# Recognizing a HicA toxin surface: a nanobody interface, swap by swap

The target is a HicA family toxin from a type II toxin-antitoxin system of Methanocalculus; the sequence may be one domain of the protein. HicA toxins typically act by cleaving RNA.

Target sequence: MKLSPVKAEKIIKILEETGFSCIRQKGSHIIMKHPDGRSIVIPDHQGEDLGRGIVRSIIRQAGLTREDFVNMLSK

The binder is a nanobody, a single antibody domain that reaches its target mainly through three loops, CDR1 to CDR3.

Starting nanobody sequence: QVQLVESGGGLVQAGGSLRLSCAASGFTVSRVAMAWYRQAPGKEREWVAAIGARDGYTKYADSVKGRFTISRDNAKNTVYLQMNSLKPEDTAVYYCYVAYGGEYWGQGTQVTVSA

Structure prediction before any mutation:
Amino acid sequence: MKLSPVKAEKIIKILEETGFSCIRQKGSHIIMKHPDGRSIVIPDHQGEDLGRGIVRSIIRQAGLTREDFVNMLSK
Amino acid sequence: QVQLVESGGGLVQAGGSLRLSCAASGFTVSRVAMAWYRQAPGKEREWVAAIGARDGYTKYADSVKGRFTISRDNAKNTVYLQMNSLKPEDTAVYYCYVAYGGEYWGQGTQVTVSA
């Protein structure tokens, strides 16, 4: 399975399904936090896709497998 | 508006038990992940336990595993922390927490465990 660039909006929805919530936006960065203390920063440059490296890092921080992430994207 | 109100704290002897409650309003507890934190005097607030939204996920800090249980009652819109085998080291103010369009904390409830 290969990771593709994805829009910040889609990543945010996936993270919300795993228990993260947007708690604030600081400039072009959206800060998402899980109640267990994990935080993920999502760059949101309106209309631009997040690169594959950033997407991979987000998947890792969220504790998702690549397969889980790809399946959540196809919904 | 989001509000969290903790209750159930008190003074208990080591080895005893307490159940903390967090009554929520302004959102539905079954739809968001929630957590308990605690803060002892002179220390940073630390995470204790979390309960997931719909998937039944629970997670605990190593220091409380096997002794504390987080749960929820959707009918009462309330999250609980059952604390068993309490130790003096568990003495702290306990806070309920939710990340839901922002960060929200309750006012805290004091738990004091005497030797």

Residues are numbered sequentially along each chain shown, not by an antibody scheme. Nobody measured binding here: the structures and the effects of every swap are what a prediction model computed.

In the starting model, the nanobody sat on a mixed patch of the target. The target's Pro35 was at its center, touched by the binder's Ala33 and Ala35 from CDR1 and Tyr97 from CDR3, while framework Tyr37 hydrogen-bonded to the proline's backbone. Beside it, the target's Asp36 met the binder's Trp47, Ala50 and Tyr57, the last through a hydrogen bond. Tyr57 also lay against the target's His34. In CDR3, the backbone of Ala99 hydrogen-bonded to the target's Ser21, and Glu103 formed salt bridges with the target's Arg24 and Lys33 while touching Ile23. This was the first baseline. Each design below altered the baseline of its moment, and replaced it only if it ranked higher.

## Y57F/Y100L/G102S/E103D

This design joined one CDR2 swap, Y57F, to three in CDR3: Y100L, G102S and E103D. It ranked lower than the starting design, which remained the baseline. Tyr57 had touched the target's His34 and hydrogen-bonded to Asp36, and Glu103 had paired with Arg24 and Lys33. Tyr100 and Gly102 had made only slight contact, near Ser21 and near Cys22 and Ile23. The variant's placement was too uncertain to read new contacts. Phenylalanine has no hydroxyl, so losing the bond to Asp36 may have contributed, but four swaps moved together and none can be singled out.

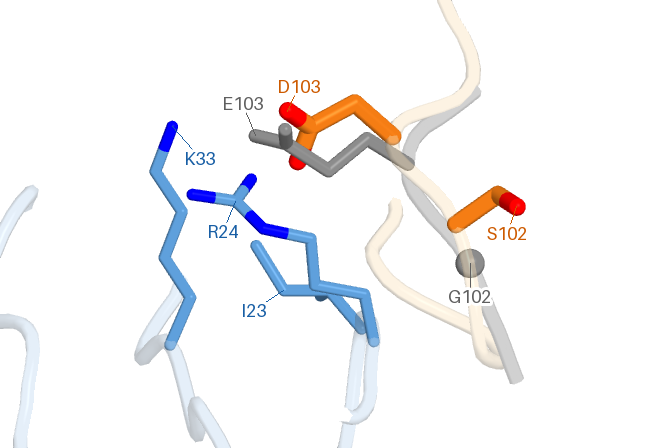
Close-up of E103D and G102S with the target's Ile23, Arg24 and Lys33; the old side chains are gray, the new ones orange and the target's residues blue. Each close-up shows one of several predicted models, with close polar atoms joined by dashes; some don't hold up in repeat predictions, and the text doesn't count them.

## Y57I/Y97N

Here Y57I in CDR2 was paired with Y97N in CDR3. The design was less likely to bind than the baseline, by the model, and was set aside. Tyr57 had been the hydrogen-bonding partner of the target's Asp36, and Tyr97 had lain against Pro35. The model did not settle on a reliable pose for the pair. Both swaps removed an aromatic ring, and isoleucine cannot hydrogen-bond through its side chain, which plausibly left Asp36 and Pro35 less well matched.

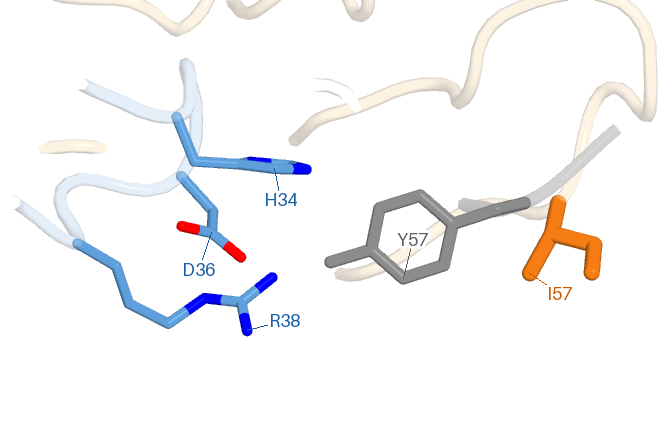
Close-up of Y57I, laid onto the earlier design's pose, with the target's His34, Asp36 and Arg38.

## A33E/Y97K

A33E placed an acid in CDR1, and Y97K placed a base in CDR3. Together they were predicted to destabilize the complex relative to the baseline, which was kept. Ala33 had nestled against the target's Gly19 and Pro35, and Tyr97 had covered Pro35 as well. The new contacts could not be read with confidence. A likely reason is that long, charged side chains replaced uncharged ones beside a glycine and a proline, neither of which has a charge to answer them.

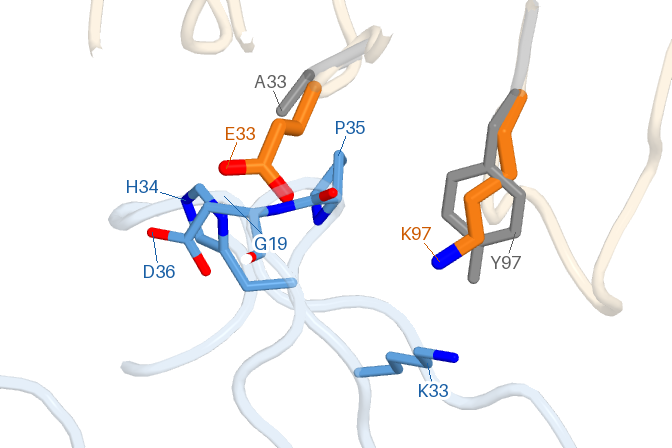
Close-up of A33E and Y97K, laid onto the earlier design's pose, with the target's Gly19, Lys33, His34, Pro35 and Asp36.

## Y97G/E103D

Both swaps lay in CDR3: Y97G removed a whole side chain, and E103D shortened an acid by one carbon. The design ranked lower, and the baseline stood. Tyr97 had been in contact with the target's Pro35; Glu103 had bridged to Arg24 and Lys33. The variant's own contacts remained unclear. Glycine has no side chain to cover Pro35, which probably mattered, though the effect of the shorter acid cannot be separated from it.

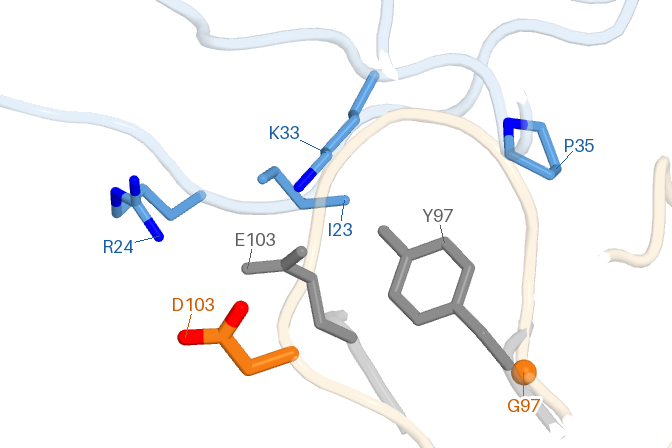
Close-up of E103D and Y97G, laid onto the earlier design's pose, with the target's Ile23, Arg24, Lys33 and Pro35.

## A33G/A99I

A33G trimmed CDR1 to a bare glycine, while A99I enlarged a small CDR3 residue. The modelled interface improved, and this design became the new baseline. Gly33 kept only a light touch on the target's Gly19 and Pro35. Ile99 retained the backbone hydrogen bond to Ser21, and its side chain now covered Ser21, Lys33, His34 and Pro35.

The nanobody also shifted on the target. Ala53 and Arg54 in CDR2 reached the target's Glu17, Arg54 through a backbone-to-backbone hydrogen bond, while Tyr57 gave up its bond to Asp36 and Glu103 its contact with Ile23. The larger greasy surface of isoleucine probably helped, but the two swaps were never tested apart.

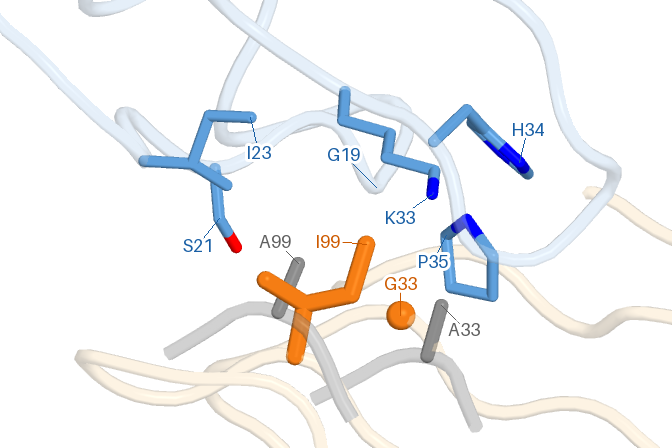
Close-up of A99I and A33G with the target's Gly19, Ser21, Ile23, Lys33, His34 and Pro35.

## A35L/Y97E

A35L enlarged a CDR1 residue, and Y97E put an acid in CDR3. The design ranked far lower than the new baseline and was not carried forward. Both original residues, Ala35 and Tyr97, had rested on the target's Pro35. No dependable pose emerged for the replacements. Glutamate offers a charge where an aromatic ring had met a proline, a likely part of the loss; whether leucine was also too large cannot be told from this pair.

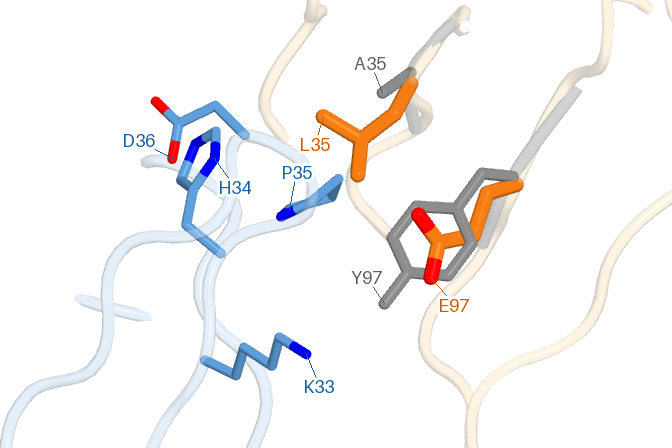
Close-up of A35L and Y97E, laid onto the earlier design's pose, with the target's Lys33, His34, Pro35 and Asp36.

## R54D/K59D

These two CDR2 swaps, R54D and K59D, each turned a base into an acid. They were predicted to destabilize the complex severely, so the baseline was unchanged. Arg54 had formed a salt bridge with the target's Glu17 in addition to its backbone hydrogen bond, and Lys59 had paired with Asp36, despite lying near the like-charged Arg38. The variant's pose was not reliable. The probable reason is charge: each new aspartate would face an acidic target residue that its predecessor had attracted.

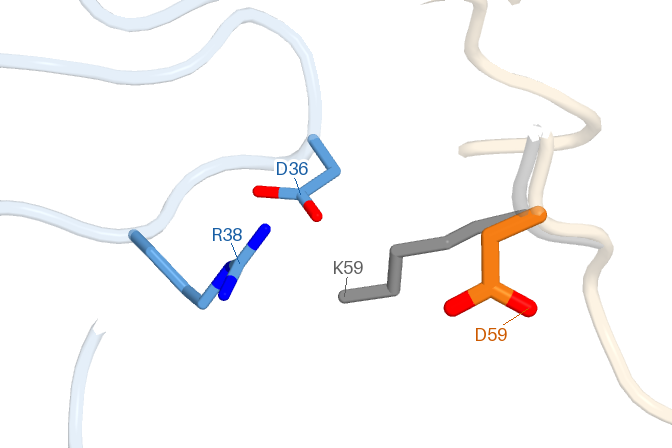
Close-up of K59D, laid onto the earlier design's pose, with the target's Asp36 and Arg38.

## R54I/Y57F

In CDR2, R54I exchanged a charge for a greasy side chain, and Y57F removed a hydroxyl. The design ranked higher and became the baseline. Ile54 lost the salt bridge to the target's Glu17 but kept both its backbone hydrogen bond and its contact there. Position 57 changed more: Tyr57 had touched only Thr18 in the shifted pose, whereas Phe57 met Glu17, Thr18, Leu64 and Met72.

Greasy contact with Leu64 and Met72 suits phenylalanine and may explain the gain. The same Y57F swap had appeared in a lower-ranked design, but there the starting tyrosine still held its bond to Asp36, and three other swaps came with it.

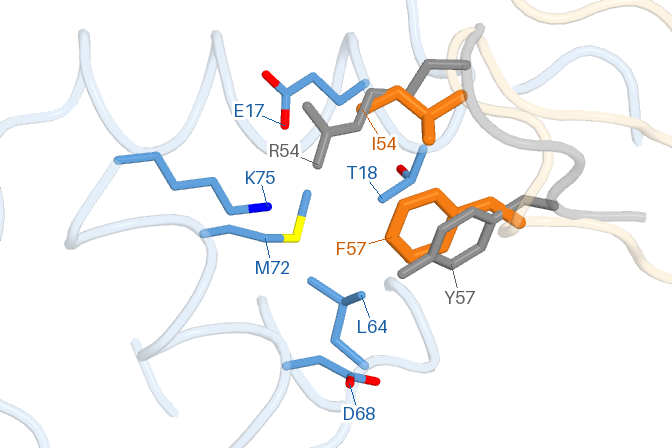
Close-up of Y57F and R54I with the target's Glu17, Thr18, Leu64, Asp68, Met72 and Lys75.

## G33K/F57Y/Y97F/I99T

Four swaps were combined: G33K in CDR1, F57Y in CDR2, and Y97F and I99T in CDR3. The design was much less likely to bind, by the model, and the baseline held. Gly33 had only grazed the target's Gly19 and Pro35, Phe57 had covered the patch around Leu64 and Met72, Tyr97 had touched Pro35, and Ile99 had lain over Ser21, Lys33 and Pro35. The new arrangement could not be trusted in detail. Threonine is smaller and more polar than isoleucine, so weaker coverage by residue 99 is one plausible cause among four.

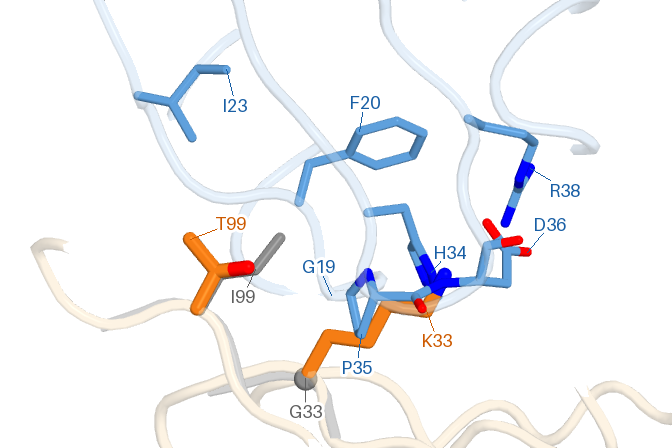
Close-up of I99T and G33K, laid onto the earlier design's pose, with the target's Gly19, Phe20, Ile23, His34, Pro35, Asp36 and Arg38.

## M34I/I54D/F57V/I99M

This design combined M34I in CDR1, I54D and F57V in CDR2, and I99M in CDR3. The modelled interface deteriorated sharply, and the swaps were dropped. Met34 had made only slight contact with the target's Pro35, but Ile54 had rested on Glu17, Phe57 had reached Leu64 and Met72, and Ile99 had covered Ser21, Lys33 and Pro35. The model gave no trustworthy replacement contacts. Aspartate at position 54 would again set an acid beside the target's Glu17, a likely source of repulsion, though the other swaps may have added to the loss.

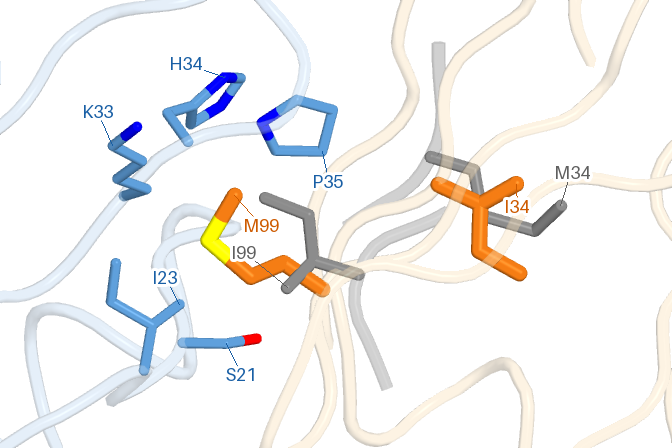
Close-up of I99M and M34I with the target's Ser21, Ile23, Lys33, His34 and Pro35.

## G33A/A50Y/I54Q/Y97V

G33A restored the original CDR1 alanine, A50Y and I54Q altered CDR2, and Y97V altered CDR3. The combination ranked far lower, leaving the baseline in place. Gly33 and Ala50 had made only light contacts, with the target's Gly19 and Pro35 and with His34 and Asp36. Ile54 had met Glu17, and Tyr97 had covered Pro35. The resulting pose was too doubtful to interpret. Valine is smaller than tyrosine and not aromatic, so poorer cover over Pro35 is a reasonable suspicion, but not an isolated cause.

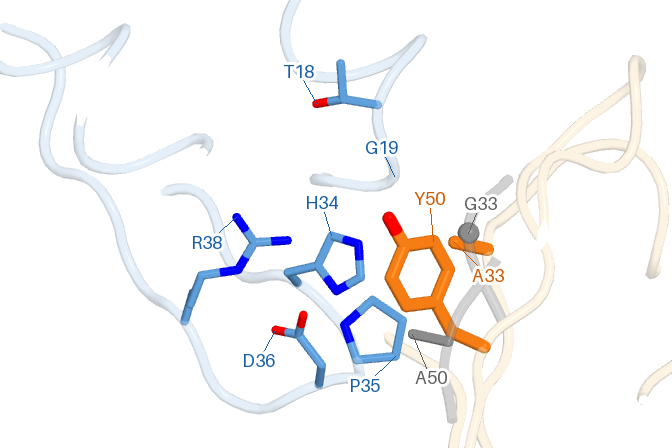
Close-up of A50Y and G33A with the target's Thr18, Gly19, His34, Pro35, Asp36 and Arg38.

## G52P/A53P/G56A/E103D

Three swaps fell in CDR2, G52P, A53P and G56A, and one in CDR3, E103D. The design was predicted to stabilize the complex further and became the baseline. Pro52 settled against the target's Thr18, where Gly52 had made only passing contact. Pro53 still touched Glu17, although the backbone hydrogen bond made by Ala53 was gone. Residue 56 had no steady target contact before or after, and Asp103 preserved the salt bridge to Lys33. Phe57 also gained contact with the target's Asp68.

Proline restricts backbone motion, so a stiffer CDR2 may have helped; the contacts do not show which swap mattered most.

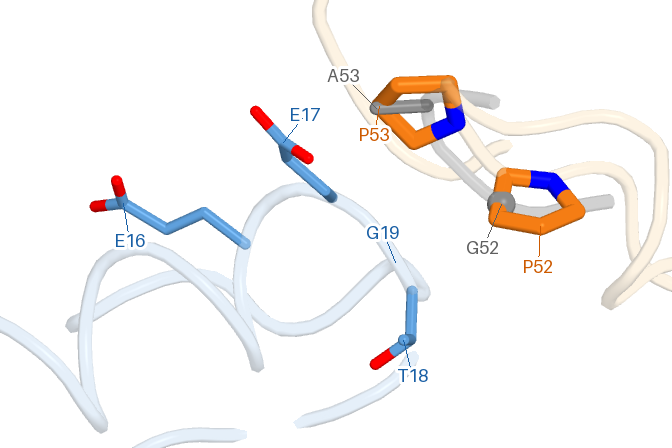
Close-up of A53P and G52P with the target's Glu16, Glu17, Thr18 and Gly19.

## G33I/P53L

G33I introduced a bulky CDR1 side chain, and P53L replaced one of the CDR2 prolines. The design ranked far below the baseline, which was retained. Ile33 did gain contact with the target's Gly19 and Phe20, and Leu53 still touched Glu17. Elsewhere, Trp47 and Ala50 gained contact with Pro35, and Lys59 with His34. In exchange, Tyr97 lost Pro35, and Ile99 lost both its backbone bond to Ser21 and its contact with Lys33. The size of isoleucine at position 33 may have displaced CDR3, although P53L was present too.

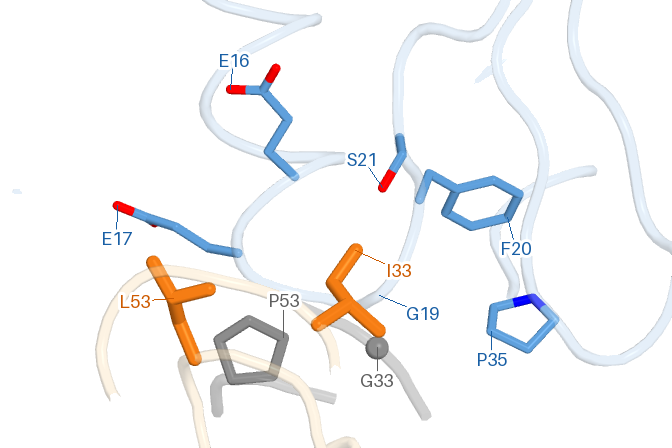
Close-up of G33I and P53L with the target's Glu16, Glu17, Gly19, Phe20, Ser21 and Pro35.

## A50I/F57W/Y97N/I99L

A50I and F57W enlarged two CDR2 residues, while Y97N and I99L changed CDR3. By the model, this design was far less likely to bind, and the baseline did not change. Tyr97 had by then been hydrogen-bonded to the target's Lys33 as well as touching Pro35. Phe57 had covered Thr18, Leu64, Asp68 and Met72, and Ile99 had spanned Ser21 to Pro35; Ala50 had just brushed His34. The variant's contacts were not resolved reliably. Asparagine lacks the ring that had met Pro35, one probable weakness, but the other three swaps cannot be judged separately.

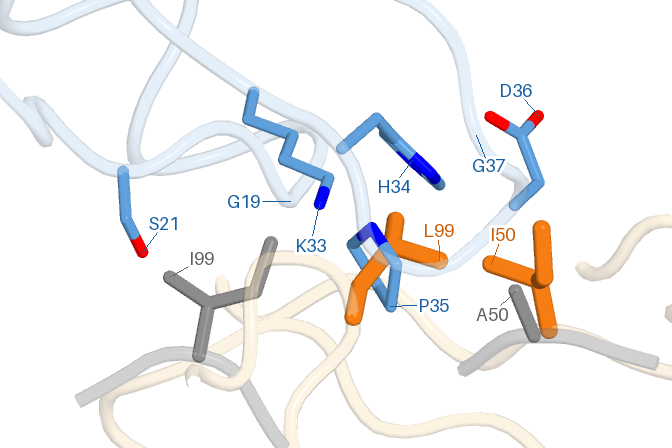
Close-up of I99L and A50I, laid onto the earlier design's pose, with the target's Gly19, Ser21, Lys33, His34, Pro35, Asp36 and Gly37.

## A50L/F57L/I99V/D103N

A50L and F57L lay in CDR2, I99V and D103N in CDR3. The complex was predicted to be strongly destabilized, and the baseline was kept. Leu50 gained contact with the target's His34 and Pro35, yet Leu57 kept only Thr18, losing Leu64, Asp68 and Met72. Val99 held its backbone bond to Ser21 but no longer reached His34. Asn103 replaced the salt bridge to Lys33 with a hydrogen bond, and Lys59 lost its salt bridge to Asp36. Smaller greasy side chains and a missing negative charge plausibly outweighed what Leu50 added.

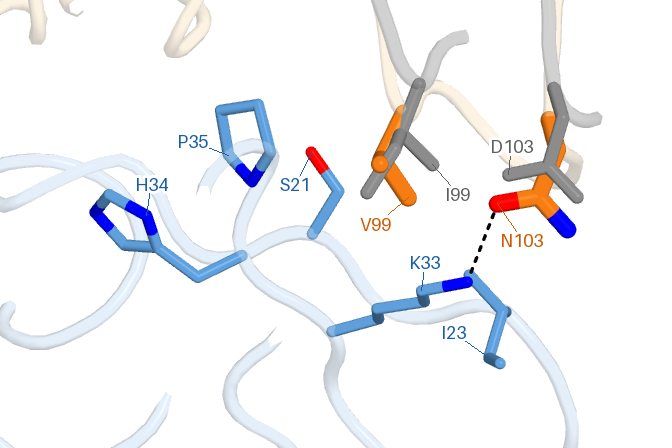
Close-up of I99V and D103N with the target's Ser21, Ile23, Lys33, His34 and Pro35.

## P52I/F57T

Both swaps were in CDR2: P52I and F57T. The design ranked far lower and was discarded in favor of the baseline. Ile52 remained on the target's Thr18 and added Gly19, so its contacts alone give no reason for the drop. Thr57, by contrast, had no steady contact at all where Phe57 had covered Thr18, Leu64, Asp68 and Met72. Threonine is small and partly polar, so the loss of that greasy cover is the likelier explanation.

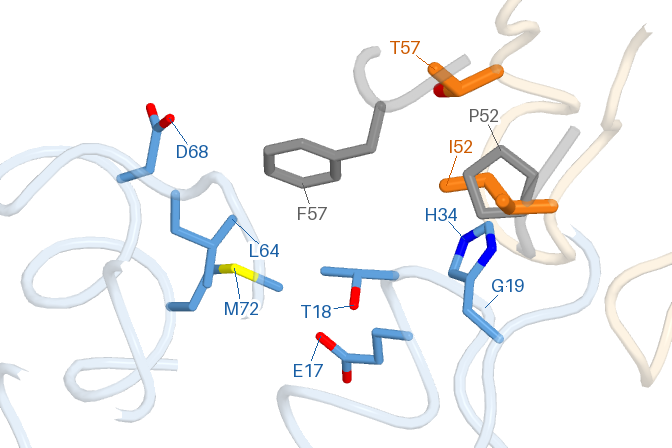
Close-up of P52I and F57T with the target's Glu17, Thr18, Gly19, His34, Leu64, Asp68 and Met72.

## K59T/Y97W

K59T removed a charge from CDR2, and Y97W exchanged one aromatic residue for another in CDR3. The modelled interface deteriorated greatly, and the baseline stood. Thr59 only grazed the target's His34, where Lys59 had formed a salt bridge with Asp36. Trp97 still covered Pro35 but lost the hydrogen bond to Lys33. Ala50 gained contact with Pro35, while the backbone of Ile99 lost its bond to Ser21. Losing the positive charge opposite Asp36 probably hurt, with the change at position 97 a possible second cause.

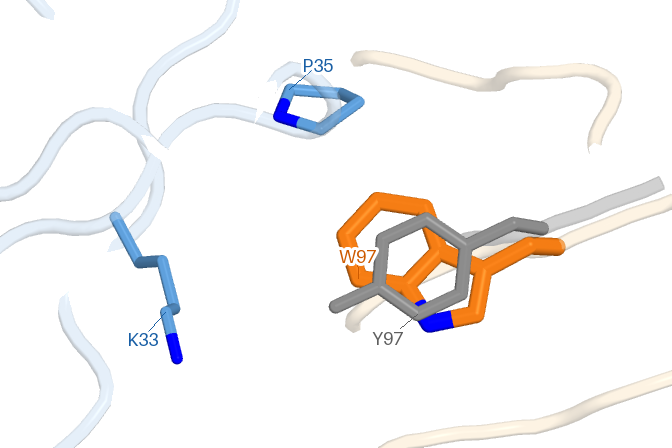
Close-up of Y97W with the target's Lys33 and Pro35.

## The best design and what this target wants

The best design was the baseline reached with G52P/A53P/G56A/E103D, which also carried A33G/A99I and R54I/Y57F. It was predicted to bind far better than the starting nanobody, with moderate confidence in its modelled interface.

Final nanobody sequence: QVQLVESGGGLVQAGGSLRLSCAASGFTVSRVGMAWYRQAPGKEREWVAAIPPIDAFTKYADSVKGRFTISRDNAKNTVYLQMNSLKPEDTAVYYCYVIYGGDYWGQGTQVTVSA

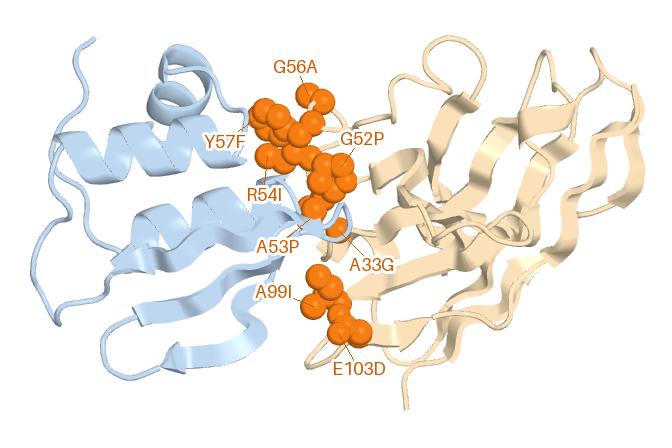
The whole final complex, with the target in pale blue, the binder in pale orange and the side chains that differ from the start as orange spheres.

The predictions favor a binder that covers the target's Ser21 and Lys33 to Pro35 with CDR3 while CDR2 reaches Glu17, Thr18 and the helical patch of Leu64, Asp68 and Met72.

In CDR3, they favor tyrosine at position 97, which can both cover Pro35 and hydrogen-bond to Lys33. Every replacement tried there ranked lower, including phenylalanine and tryptophan, though always alongside other swaps. Isoleucine is favored at position 99; threonine, methionine, leucine and valine all appeared in lower-ranked combinations. An acid at position 103 suits Lys33. Aspartate kept that salt bridge in the best design, but its effect was mixed across combinations, so no preference over glutamate is established.

In CDR2, the predictions favor a large greasy aromatic residue at position 57 once the binder has shifted toward Leu64 and Met72. In the original pose, tyrosine's bond to Asp36 made a different case. Isoleucine at position 54 fits beside Glu17, whereas aspartate there is best avoided. Lysine at position 59 answers Asp36, and both designs that removed its positive charge ranked far lower. Prolines at positions 52 and 53 belong to the best design, but their separate worth is unknown.

In CDR1, little bulk seems to be wanted near Gly19 and Pro35. Glycine at position 33 is favored over the larger or charged residues tried, and alanine at position 35 over leucine, again with the doubt that comes from combined swaps. The broader lesson is to match the target's charges at Glu17, Lys33 and Asp36, keep greasy cover over Pro35, Leu64 and Met72, and judge added contacts by what they displace.